User: A tryptophan lies in the site on this target, a YkuS family protein from Microbulbifer. How does my 91-residue minibinder meet it?
Target: MKKSILLAILLICTSFHVHAKTPIEEHITAFISEFSSNNIKGTASRFFTESPHFIFGPHILTPKNSKQVEKILSEIHDALAEKGYMNSEIVSFETHFQNGNMSVTTILLKRYTSEGLLLDHQCSTYTLAETTEGWKILSWLPSEVKDNTRCFASES
Starting binder: SVRRELKDLSSRLISKMQRYMRTSDEDEKERLKREMRKIAARAYRMAKKQKDHDIDIKTFFKVLIRARKYFKNDEFGDDLLILIAVAYILL

A model of the two together, with the target as the first chain:
């Protein structure tokens, strides 16, 4: 009986596959957490290159430096907070490309109020590179959410 | 109507940008930037309340993009970049 219970527990644990976050997933999660908690001082230089590309539809906007990135992040946060924004949930990661020093990763994000009311969804695609100071975001492409469950059209 | 008011705000924004380009008075430049921020903020608040807003919001966003092209190497261009980013993410 005791051995059978232990075997059953082991089988449940081995069947219950928990996905450990990769260094990239941890990095993106940390950025979203700092942003959502309005802890934005120094966030730009920790998570972004000095002059990343912000890709808004057909338009590429390039902040001049980390100070300008920080100001953009702060103004976006303040605008979301005016709508009642409190926190984000990362629903999924999808890594499209990764080698030892580069990644292209998309997240599906849900935004919530303090009461837990869903505000919206957003997809964000990041291009990242590992630098001597750690991983940095080179580009950010926010995009619409498809079918409320995914960031991409179905494969043809 | 909301569509008419958004067109009025866009026209006022363009007019103030043109004056900003012409003036060498730093106090007037600062005042014009504050006024343009108020116009963008009002347009954003109107868009946030509107259920069927795609055409009017896209028009205002295009005005901001067009304006930034005139100010790429100017301090106000930096302010416009911020407004564009906020508008795009929230609208």
């Amino acid at each position: 009986m005791k051995k059978s219970i232990l075997l059953a527990i082991l089988l449940i644990c081995t069947s219950f596959h928990v996905h450990a976050k990769t260094p990239i997933e941890e990095h993106i999660t940390a950025f979203i957490s700092e942003f959502s908690s309005n802890n934005i001082k120094g966030t730009a230089s920790r998570f972004f290159t000095e002059s990343p590309h912000f890709i808004f539809g057909p338009h590429i906007l390039t902040p001049k430096n980390s100070k300008q990135v920080e100001k953009i992040l702060s103004e976006i946060h303040d605008a979301l907070a005016e709508k009642g924004y409190m926190n984000s949930e990362i629903v999924s990661f999808e890594t499209h490309f990764q080698n030892g020093n580069m990644s292209v990763t998309t997240i599906l994000l849900k935004r919530y109020t303090s009461e837990g009311l869903l505000l919206d969804h957003q997809c964000s695609t990041y291009t990242l590179a590992e630098t001597t100071e750690g991983w940095k975001i080179l580009s950010w492409l926010p995009s619409e959410v498809k079918d409320n469950t995914r960031c991409f059209a179905s494969e043809s | 109507s909301v569509r008419r008011e958004l067109k009025d705000l866009s026209s006022r924004l363009i007019s103030k940008m043109q004056r900003y380009m012409r003036t060498s008075d730093e106090d007037e430049k600062e005042r014009l930037k504050r006024e343009m921020r108020k116009i963008a903020a009002r347009a954003y608040r109107m868009a946030k309340k509107q259920k069927d807003h795609d055409i009017d919001i896209k028009t205002f966003f295009k005005v901001l993009i067009r304006a930034r092209k005139y100010f790429k190497n100017d301090e106000f261009g930096d302010d416009l970049l911020i407004l564009i980013a906020v508008a795009y993410i929230l609208l």

Expert: The binder's fourth helix lies between target strands and a target helix, placing I89 against that tryptophan, W140. All structures and binding effects here are computed, not measured.

User: Binder R3 has no steady target contact, while I89 touches the target's I76, W140 and P142. Good or bad for predicted binding: R3K with I89L?

Expert: Neither, so the starting design remains the parent. K3 makes no contact and L89 keeps all three partners, probably because leucine offers a similar hydrophobic bulk.

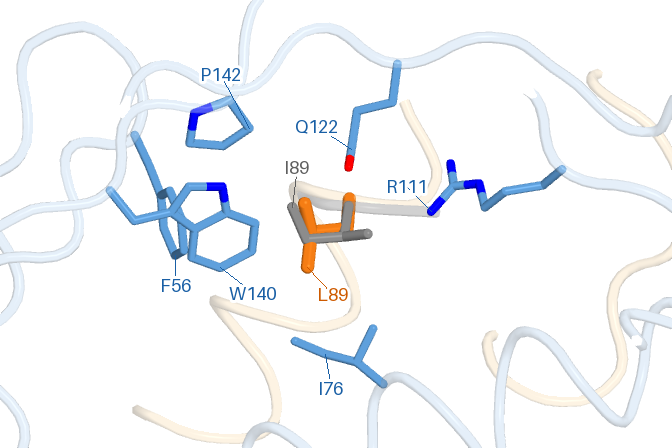
I89L near the target's I76, W140 and P142, with the old side chain gray, the new one orange and target residues blue. Each close-up shows one of several predicted models, with close polar atoms joined by dashes; a bond that most other predictions lack is treated as absent in the text.

User: Does the D8S, A67V variant show enhanced predicted affinity over the parent? Neither binder residue touches the target.

Expert: Yes, greatly enhanced, and this design becomes the parent. The new residues make no contact either. Valine might fill out the binder's own packing, but the two effects cannot be separated.

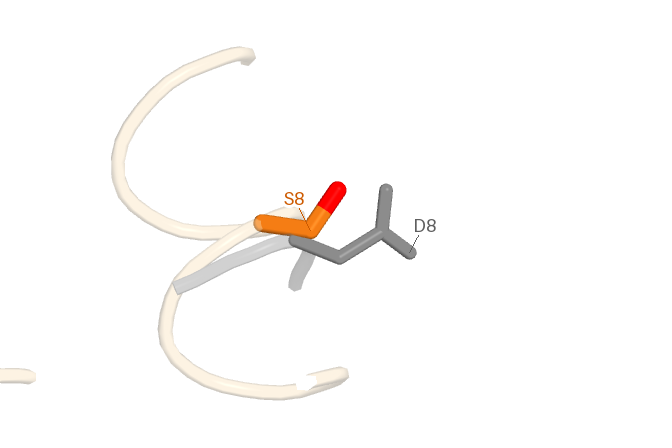
D8S, with no target residue near enough to draw.

User: Binder K72 bonds through its backbone to the target's K64, and L81 touches L61, P63 and I72. Y88 rests on F56 and P142, hydrogen-bonding to the backbones of G57 and P142. K72M, L81H and Y88W would impair recognition. True?

Expert: True, the model has recognition badly impaired, so the parent stays. M72 only grazes K64, H81 adds T62, and W88 loses the G57 bond. Polar histidine may suit that hydrophobic patch poorly, and tryptophan lacks tyrosine's hydroxyl.

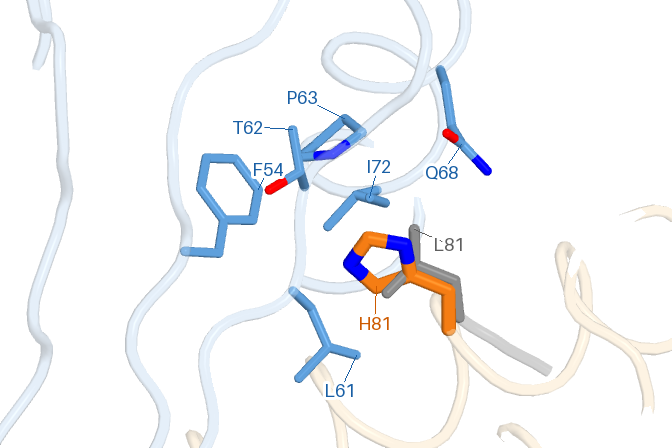
L81H among the target's L61, T62, P63 and I72.

User: Binder I65 touches the target's H59 and L61, I82 lies against K71 and E75, and Y88 meets F56, G57 and P142. I65Q, I82Y and Y88V: keep or toss?

Expert: Toss; predicted binding worsens sharply, and no reliable pose emerges. Valine cannot supply the ring or side-chain hydrogen bonding at 88, though the other two mutations may share the blame.

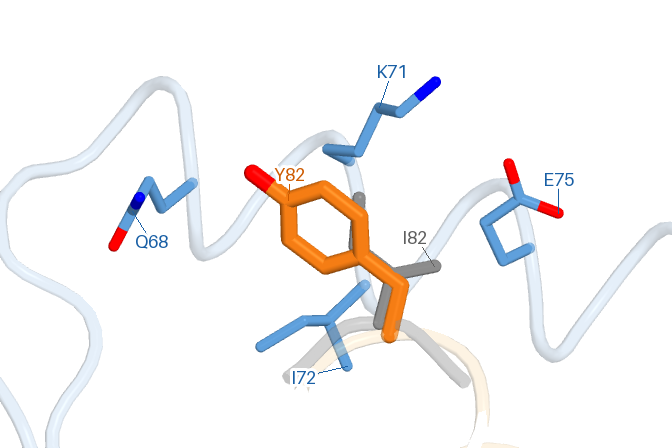
I82Y beside the target's Q68, K71, I72 and E75.

User: Binder D78 forms a salt bridge with the target's K64 and a hydrogen bond with Q68. L81 covers L61, P63 and I72, and A85 touches F56. Do D78S, L81S and A85G weaken the interaction?

Expert: Yes, severely in the prediction, so they are dropped. S78 loses its partners, S81 just brushes L61, and G85 skims F56 and H59. The binder shifts, breaking its K48 salt bridge to the target's E82. Losing both charge and hydrophobic surface is the likely cause.

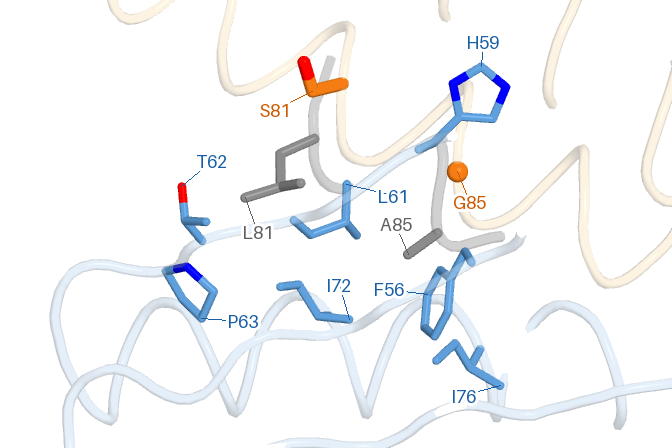
L81S and A85G near the target's F56, H59, L61 and I72.

User: Binder A87 has no target partner, and I89 sits against I76, W140 and P142. Good or bad: A87M with I89L?

Expert: Very bad by prediction, and the parent stands. The complex has no dependable pose. Since I89L was tolerated earlier, methionine is the likelier culprit, although the parent has changed since then.

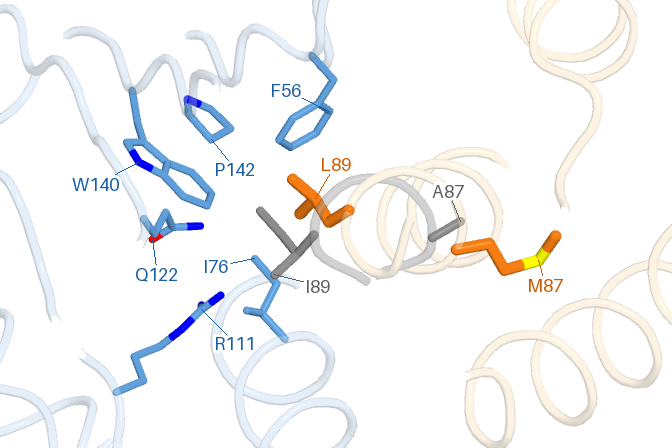
I89L and A87M, with the target's I76, W140 and P142.

User: Binder L81 contacts the target's L61, P63 and I72, I82 contacts K71 and E75, and A85 contacts F56. Does L81K, I82K, A85M enhance affinity?

Expert: No, predicted affinity is greatly diminished, so we keep the parent. The model cannot place the binder with confidence. Lysine at 81 would bring charge into a hydrophobic patch, and methionine may crowd F56.

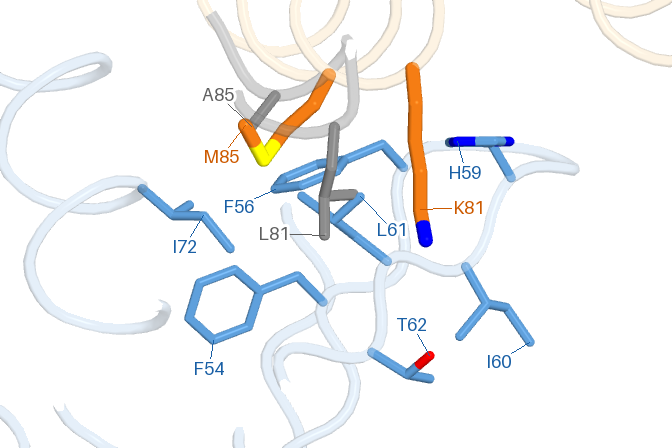
A85M and L81K near the target's F54, F56, L61 and I72.

User: Binder V86 touches the target's E75 and I76, and L90 touches A79 and K83. V86I with L90N would impair recognition. True?

Expert: True, modelled recognition is impaired, and both are discarded. I86 retains only E75, and N90 only A79. The pair probably loosens the hydrophobic fit along the target helix.

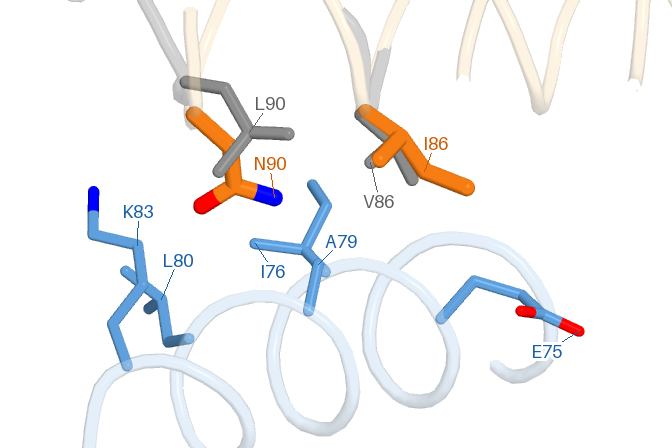
L90N and V86I along the target's E75, I76, A79 and K83.

User: Binder N73 grazes the target's K64, while Y88 lies on F56 and P142 and bonds to target backbone. N73R with Y88D: keep or toss?

Expert: Toss; computed binding falls steeply, with no trustworthy pose. Aspartate likely leaves a charge where the ring covered nonpolar surface, and arginine could repel K64.

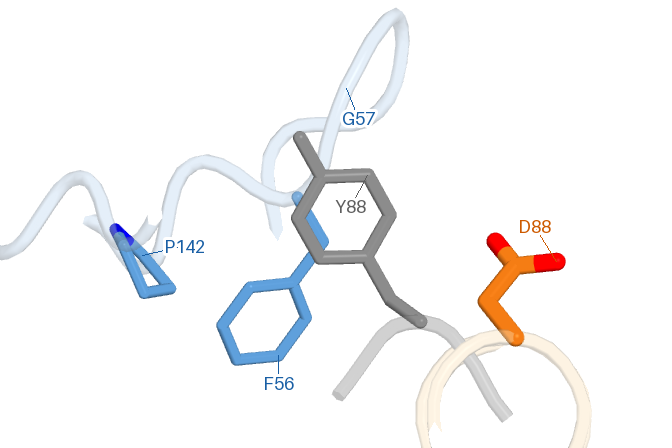
Y88D beside the target's F56, G57 and P142.

User: Binder A85 rests on the target's F56, and L90 on A79 and K83. Do A85L and L90M weaken the interaction?

Expert: Yes, the predicted interaction is much weaker, so the parent holds. L85 additionally reaches F54 and W140, and M90 adds L80. However, binder F61, I65 and L81 lose the target's H59, L61 and I72, respectively. Extra bulk may pry the neighbouring contacts apart.

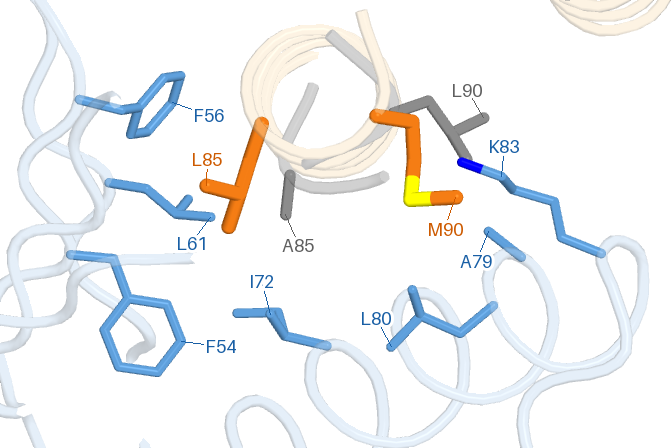
A85L and L90M near the target's F54, F56, A79, L80 and K83.

User: Binder M46 and T59, in the second and third helices, have no steady target contacts. Good or bad: M46I with T59V?

Expert: Good, according to the prediction, and this becomes the parent. Neither new residue touches the target. These branched hydrophobic side chains may instead firm up the helical bundle.

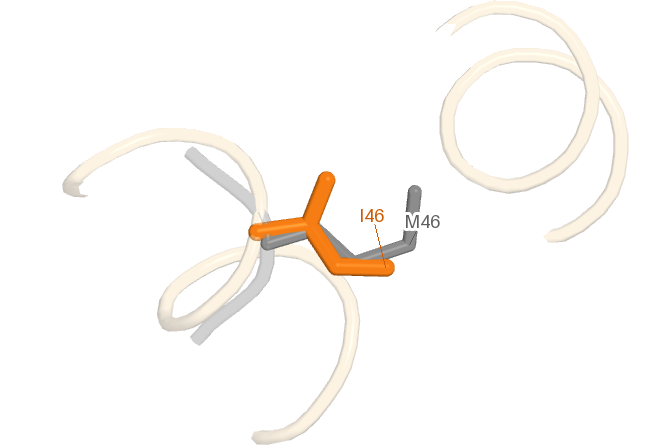
M46I, with no target residue within drawing range.

User: Binder M21, in the first helix, makes no target contact, and I89 meets I76, W140 and P142. Does M21L with I89L enhance affinity?

Expert: No, modelled affinity is diminished, and the parent is retained. L21 makes no contact and L89 keeps the same partners, so the contacts leave the loss unexplained.

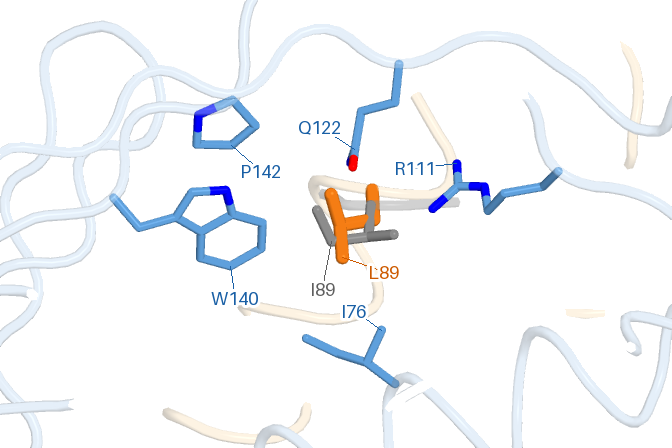
I89L facing the target's I76, W140 and P142.

User: Binder D56 and the terminal L91 lack target partners, while I89 has its usual three. D56S, I89L and L91F would impair recognition. True?

Expert: True, recognition is predicted to suffer, so none is kept. S56 and F91 make no contact, and L89 holds its partners. Binder I65 loses the target's L61, and L90 trades K83 for L80, perhaps reflecting a subtly poorer fit.

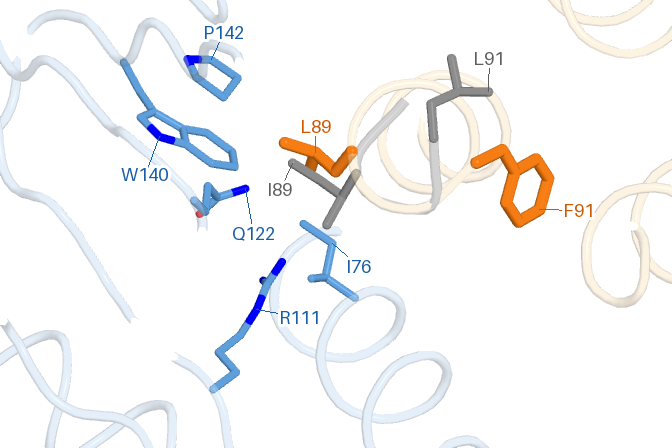
I89L and L91F, with the target's I76, W140 and P142.

User: Binder R42 and D56 have no target contacts, and I89 again touches I76, W140 and P142. R42E, D56S and I89L: keep or toss?

Expert: Either, as predicted binding is about the same; the parent stays. L89 keeps its partners, and E42 and S56 gain none. Binder Q50 and L90 lose the target's K83, while K48 now rests against E82. Binder D52 also nears the target's like-charged D120. These shifts may roughly cancel.

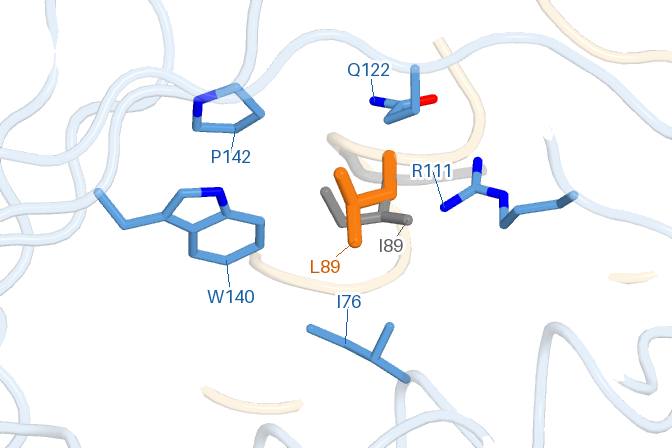
I89L near the target's I76, R111, W140 and P142.

User: Binder V63, A87 and L91 have no steady target contacts. Do V63I, A87L and L91F weaken the interaction?

Expert: No, the modelled interaction tightens, and all three are carried forward. None touches the target, but binder L90 gains the target's L80 while F61 loses H59. Fuller internal packing may seat the fourth helix better. The gain belongs to the set, since L91F also appeared in a weaker design.

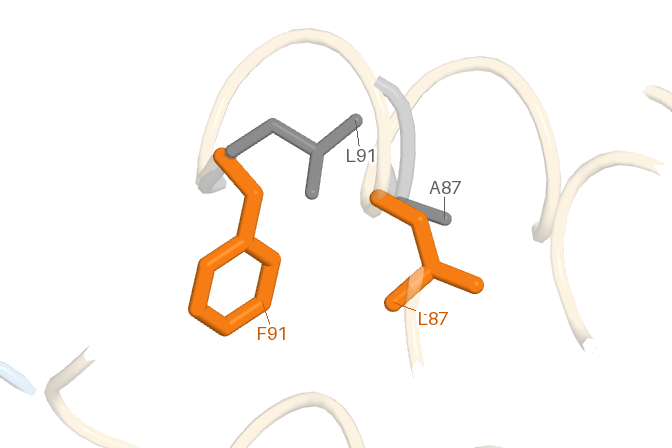
L91F and A87L, with no target residue close enough to show.

User: Which design is best overall, and what does this target want?

Expert: That last design, predicted to bind far better than the start. It carries D8S, M46I, T59V, V63I, A67V, A87L and L91F.
Final binder: SVRRELKSLSSRLISKMQRYMRTSDEDEKERLKREMRKIAARAYRIAKKQKDHDIDIKVFFKILIRVRKYFKNDEFGDDLLILIAVLYILF

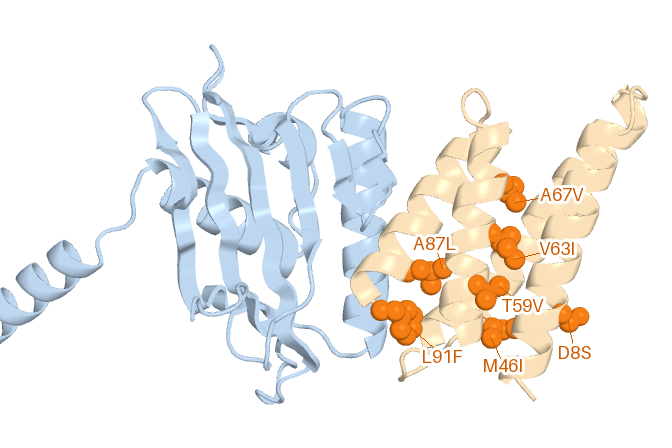
The final complex, with the target pale blue, the binder pale orange and the mutated side chains as orange spheres.

The predictions favor keeping the fourth helix's binding face and refining the positions behind it, as none of the retained mutations touches the target directly.

On that face, they favor acidic D78 for the target's K64, hydrophobic L81 for L61, P63 and I72, and small A85 against F56. Y88 supplies a ring for F56 and P142, along with hydrogen bonds to target backbone. Isoleucine suits position 89 against W140, where leucine keeps the contacts but shows no advantage. Aliphatic I82, V86 and L90 line the target helix, binder I65 and I84 cover the target's L61, and binder K48 pairs with the target's E82.

Because mutations came in groups, the cautions are inferences: avoid polar or charged residues at binder positions 81 and 90, glycine or bulky side chains at 85, and replacing the tyrosine at 88.